Mutational analysis of a minibinder designed against a phosphotransferase IIB component

The target was the arabitol-specific phosphotransferase system enzyme IIB component from Tetragenococcus.

Target sequence: MKKTIVIACATGVATSTVIANRVEDLCKKNNIEYQLIQCKVPEVGSYEDRADLIITSGKSPRKFKAVTIKATSYITGINDEQTDKDIINALQDS

Starting binder sequence: SLMEALSLIRQLLRVVERFFEEGLPYEEAIRELEEILERLRVAARGASRREKYILRKEMAKLLDRIDELMDEYGRDFSEGKELIQEFIIANLQ

Every structure and binding outcome described here was predicted computationally, and none was measured.

(1) Y53E/L63H was a much poorer predicted binder than the starting design, which remained the parent sequence. In binder helix 3, Y53 had rested against target I78, while L63 only grazed target T72 and T76. The variant could not be placed reliably on the target. A charged glutamate would be an unfavorable partner for isoleucine, but its effect could not be separated from that of the histidine.

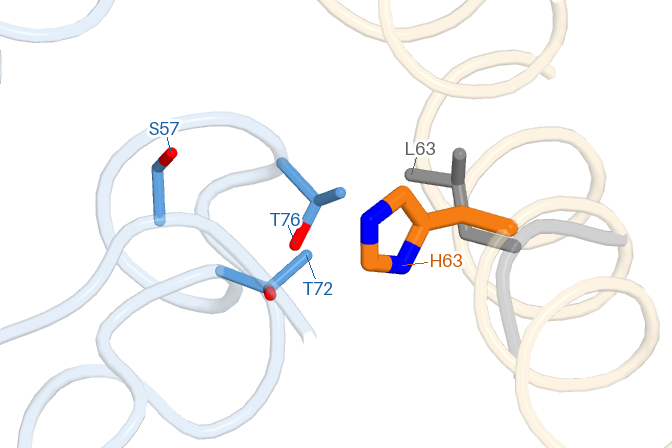
L63H near target S57, T72 and T76, with the variant superimposed on the parent's pose, the old side chain in gray, the new one in orange and target residues in blue. Dashes in these pictures mark polar contacts in a single prediction; a bond that most other predictions lack is treated as absent in the text.

(2) Y53Q/I88V also gave a far poorer predicted binder. In the parent sequence, Y53 met target I78, and I88 in helix 4 lay against target I75 and T76. No dependable binding mode emerged for the variant. Both mutations removed nonpolar surface, which may have left this patch of the target inadequately covered.

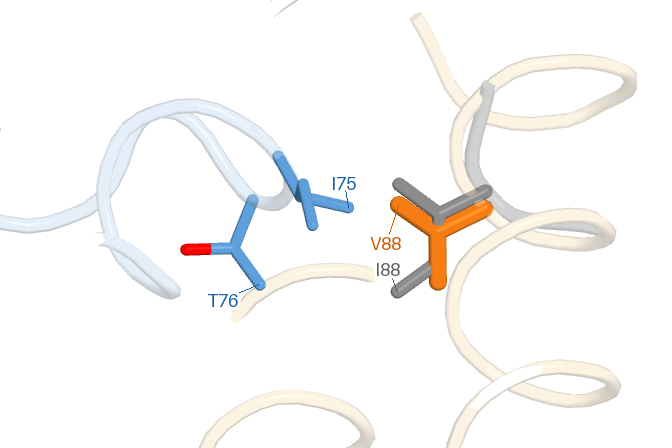
I88V beside target I75 and T76.

(3) The single mutation R56H made the design a much poorer predicted binder. Binder R56, in helix 3, had lain against target T76 and formed a hydrogen bond to its backbone. With histidine, the position of the binder became uncertain. The shorter, more rigid side chain probably could not reproduce the reach of arginine.

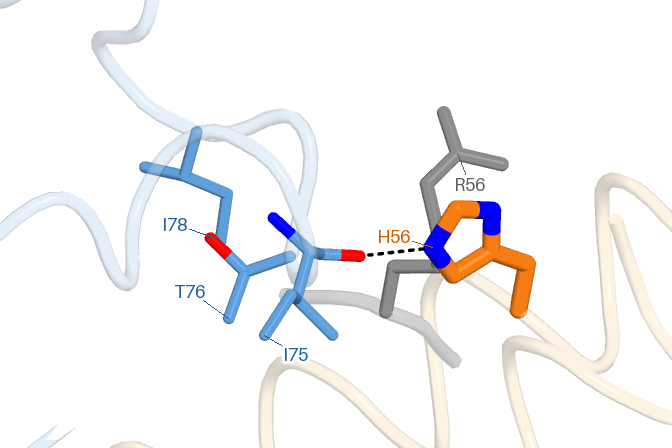
R56H with target I75, T76 and I78.

(4) E82R/I89Y, in helix 4, was a far poorer predicted binder. Binder E82 had hydrogen-bonded to the backbone of target G12, and I89 had nestled among target A14, T15, V18 and I75. The variant yielded no trustworthy complex, so the charge reversal, crowding by the tyrosine ring, or both could have been responsible.

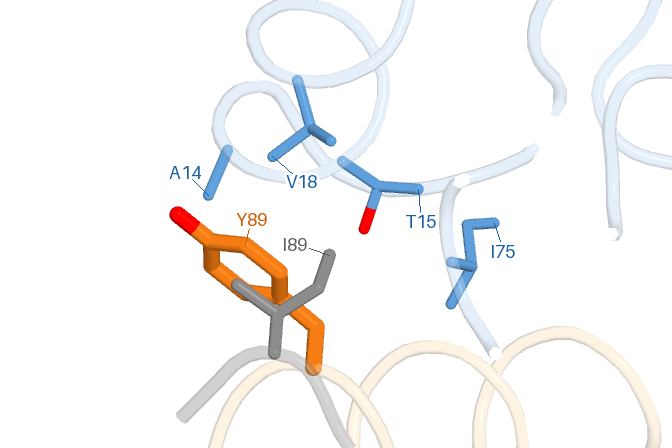
I89Y among target A14, T15, V18 and I75.

(5) Combining mutations as R56S/K57V produced a much poorer predicted binder. The long side chains of binder R56 and K57 had reached target T76 and I78, respectively. The variant's orientation was unresolved, but serine and valine were plausibly too short to span the same distances.

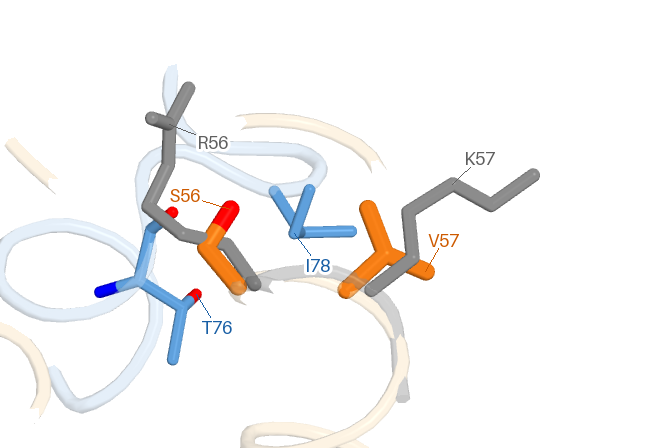
R56S/K57V superimposed on the parent's pose, with target T76 and I78.

(6) L8F left predicted binding essentially unchanged and was not retained. Neither leucine nor phenylalanine at this helix 1 position made persistent contact with the target, which probably explains why the added bulk mattered little.

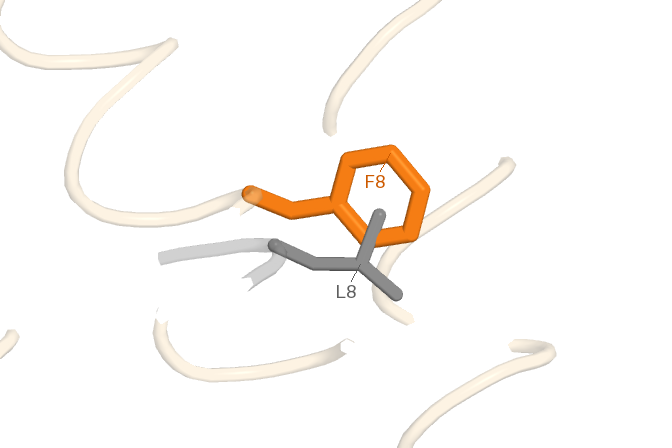
L8F, with no target residue near enough to be shown.

(7) Y53F/A60L was a far poorer predicted binder than the parent sequence. Binder Y53 had contacted target I78, and the methyl group of A60 had sat directly against target T76. No reliable arrangement was found for the variant. Leucine may have held helix 3 away from a surface that alanine fitted closely, although loss of the tyrosine hydroxyl could also have contributed.

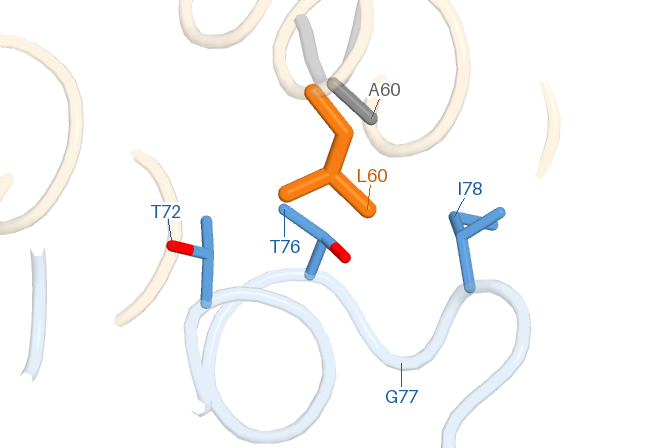
A60L superimposed on the parent's pose, with target T72, T76, G77 and I78.

(8) With R18A, the design was a comparable predicted binder, and the parent sequence was kept. This helix 1 position had no lasting interaction with the target before or after the mutation, so its charge appeared dispensable.

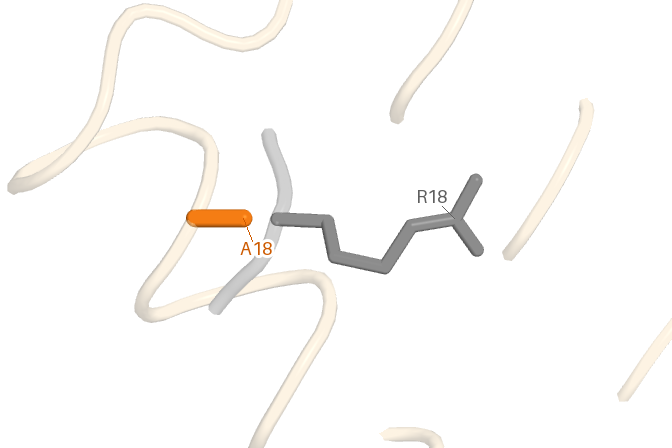
R18A, with no target residue within drawing range.

(9) Y53F/E82Y resulted in a much poorer predicted binder. Binder F53 still touched target I78. Y82 lay against target A10, T11 and G12 but lacked the hydrogen bond that glutamate had made to the G12 backbone, while binder E86 gained hydrogen bonds to target T15. This target loop may prefer a small polar partner to a ring, but the contacts alone did not explain so large a decline, and neither mutation was tested by itself.

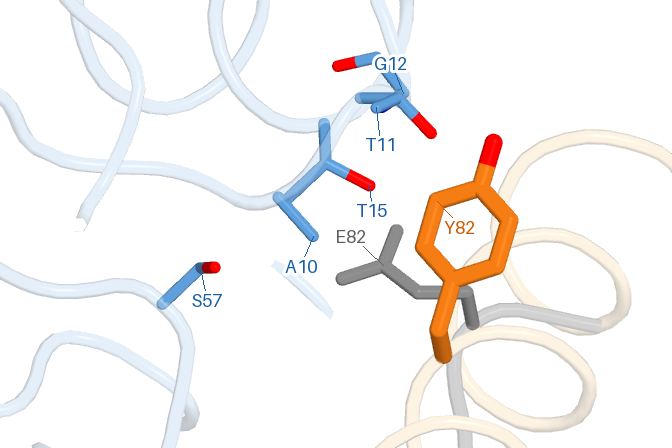
E82Y with target A10, T11, G12, T15 and S57.

(10) R56P was a far poorer predicted binder. Proline could not supply the hydrogen bond from binder R56 to the backbone of target T76, and the complex was no longer well defined. Proline may also have distorted helix 3, though the histidine result suggested that losing arginine was damaging enough.

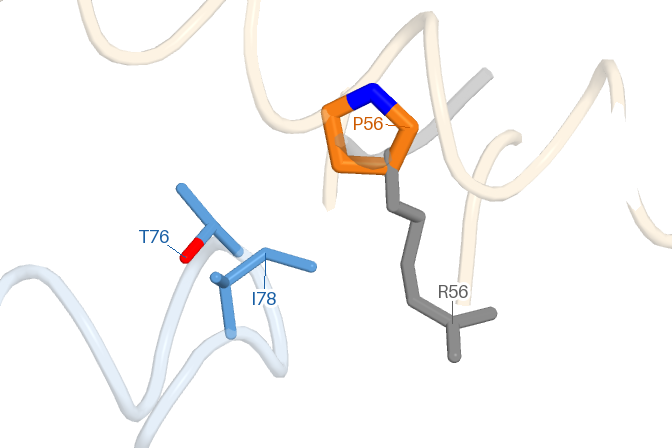
R56P beside target T76 and I78.

(11) I84M/Q85L, in helix 4, was a better predicted binder and became the parent sequence. Binder Q85 had touched target I75 and hydrogen-bonded to the backbone of target S57. Leucine gave up that bond but fitted against target T15, T72 and I75, whose methyl groups suit a nonpolar neighbor. Position 84 made no consistent target contact with either side chain. Q85L was therefore the likelier source of the gain, although it was not isolated.

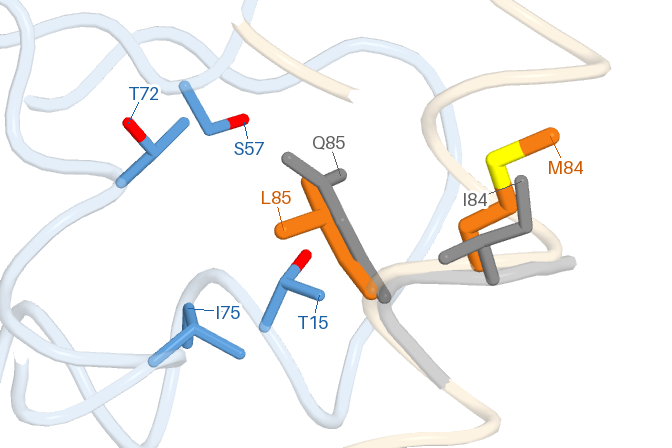
I84M/Q85L with target T15, S57, T72 and I75.

(12) Relative to the new parent sequence, Y53W/D64Y was a poorer predicted binder and was dropped. Binder W53 preserved the contact with target I78. Binder D64 had brushed target K70, whereas Y64 made no regular contact. Removing a negative charge near that lysine may have been costly, or the larger indole may have fitted less well.

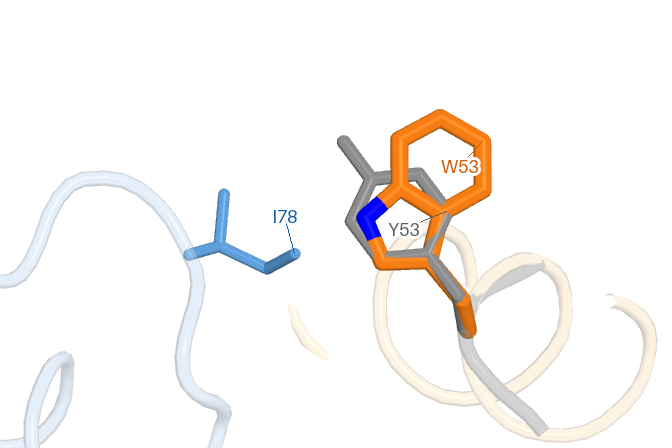
Y53W next to target I78.

(13) E86Q was neither a better nor a poorer predicted binder and was not adopted. Both glutamate and glutamine at this helix 4 position only skimmed target G12 and T15, suggesting that the charge contributed little.

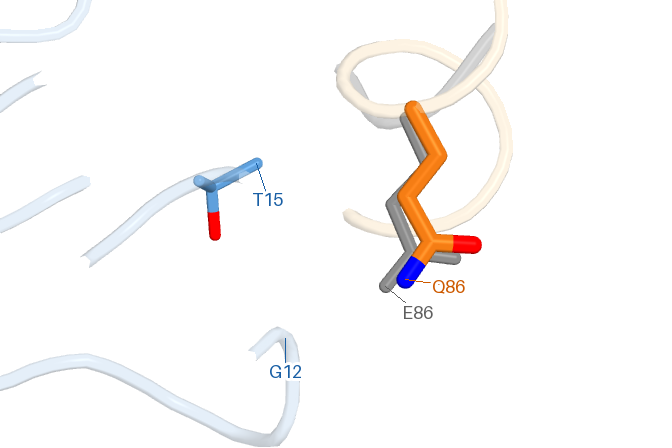
E86Q with target G12 and T15.

(14) L63F/R75Q gave a better predicted binder, and both mutations were carried forward. Binder L63 had scarcely reached target T76, whereas F63 pressed against both T72 and T76, as if filling a gap. Binder loop position 75 had no stable target contact in either form, so the ring was the more plausible, though unproven, contributor. Elsewhere, binder E79 and E82 gained contacts with target T11 and A10, respectively, while binder K57 lost target I78 and binder L85 lost target T15 and T72. Binder K81 also came close to the similarly charged target K70.

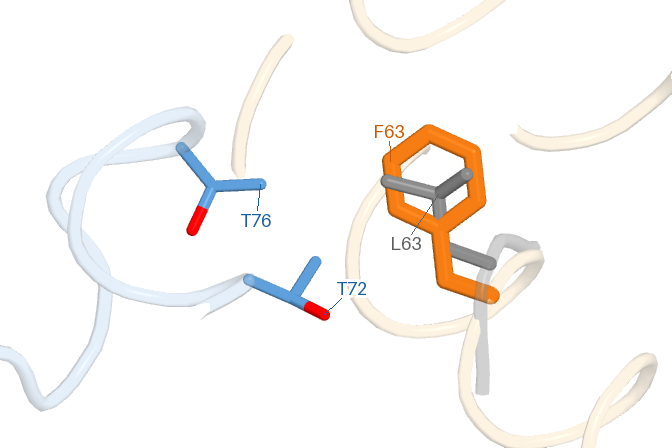
L63F beside target T72 and T76.

(15) R56H/E79L was a much poorer predicted binder and was discarded. In the parent sequence, R56 still bonded to the backbone of target T76, and E79 in helix 4 touched target T11. The variant could not be positioned with confidence. An effect of E79L was not excluded, but the earlier result for R56H alone suggested that the interface still depended on arginine.

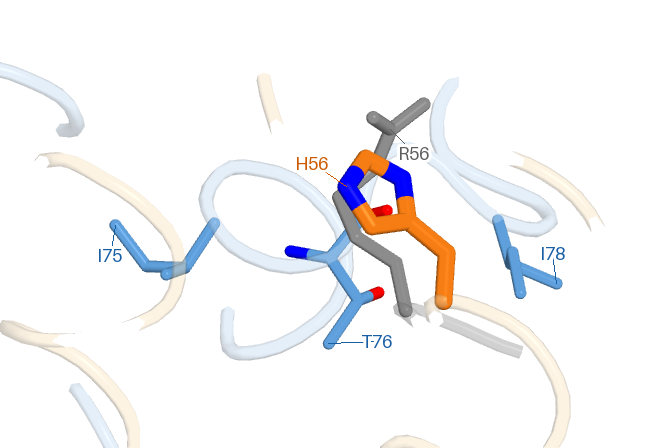
R56H near target I75, T76 and I78.

(16) K81Y alone yielded a better predicted binder, which became the parent sequence. The mutation removed the helix 4 lysine from the vicinity of target K70 and laid a neutral ring against target G58 and K59. Binder M70 and D76 also gained contact with target P61, while binder E79 lost its contact with target T11. Relief of charge repulsion and a closer fit to this target loop were both plausible causes.

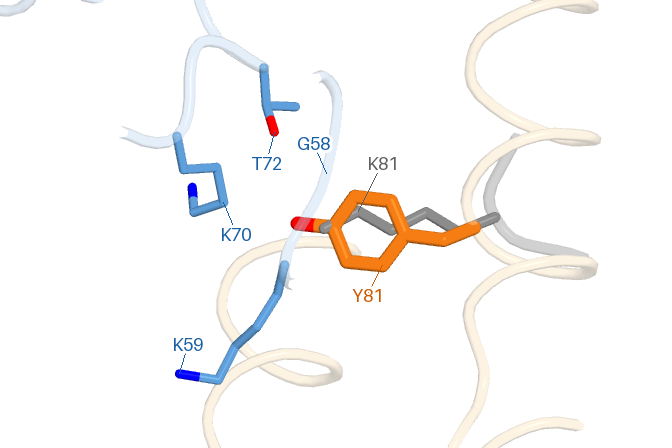
K81Y with target G58, K59, K70 and T72.

(17) Y81Q/E86N was about as good a predicted binder as the parent sequence, which was retained. Binder Q81 kept the contacts with target G58 and K59 and added a hydrogen bond to the K59 backbone, although binder M70 no longer met target P61. Binder N86 remained peripheral, lightly touching target A14 and T15. The earlier gain at position 81 therefore probably reflected a neutral side chain able to reach the loop, with no particular need for a ring.

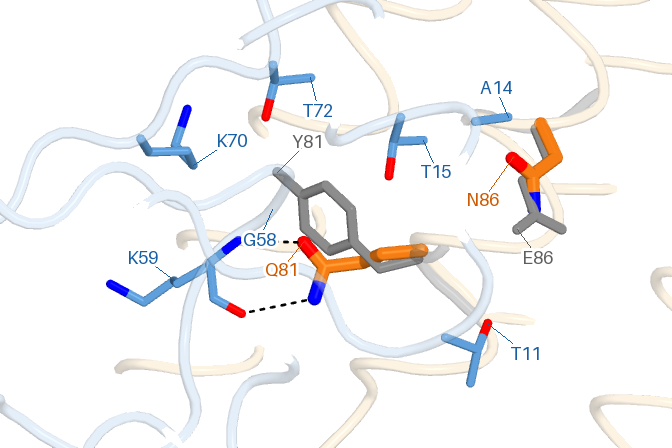
Y81Q/E86N with target T11, A14, T15, G58, K59, K70 and T72.

The best design overall was variant 16, which carried L63F/R75Q/K81Y/I84M/Q85L. It was a much better predicted binder than the starting design, and its interface was modelled with confidence.

Final binder sequence: SLMEALSLIRQLLRVVERFFEEGLPYEEAIRELEEILERLRVAARGASRREKYILRKEMAKLFDRIDELMDEYGQDFSEGYELMLEFIIANLQ

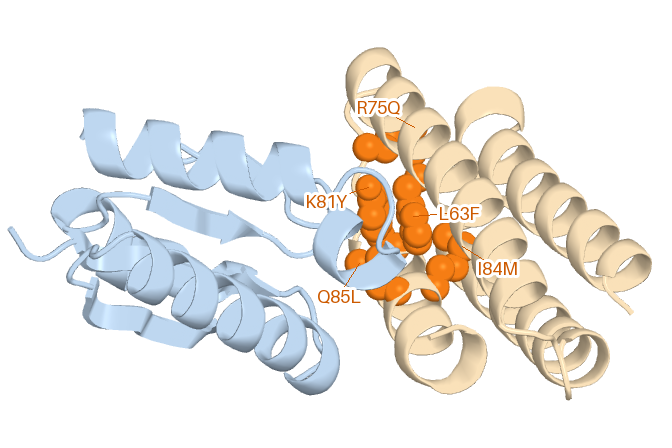
The whole final complex, with the target in pale blue, the binder in pale orange and side chains that differ from the starting design as orange spheres.

Taken together, the predictions favored a binder whose helices 3 and 4 covered target T72, I75, T76 and I78 with closely fitting, largely nonpolar groups. In the final model, these came from aromatic Y53 and F63, small A60, aliphatic L85 and I88, and the long side chain of K57, which again touched target I78. Binder I89 extended this surface to target A14, T15 and V18. Arginine at binder position 56, bonded to the backbone of target T76, was the best-supported individual requirement, and binder Q93 bonded to the neighboring I75 backbone.

Around this patch, the models favored complementary polar groups. Binder D67 and D71 formed salt bridges with target K70 and K59, respectively, although neither acid was mutated, and binder E82 hydrogen-bonded to target T15 and S57. A neutral tyrosine or glutamine at binder position 81 suited target G58 and K59. The predictions argued against replacing binder R56 or placing a positive charge near target K70. More tentatively, because the mutations came in pairs, they also disfavored replacing binder Y53 or E82, enlarging A60 or I89, and shortening I88.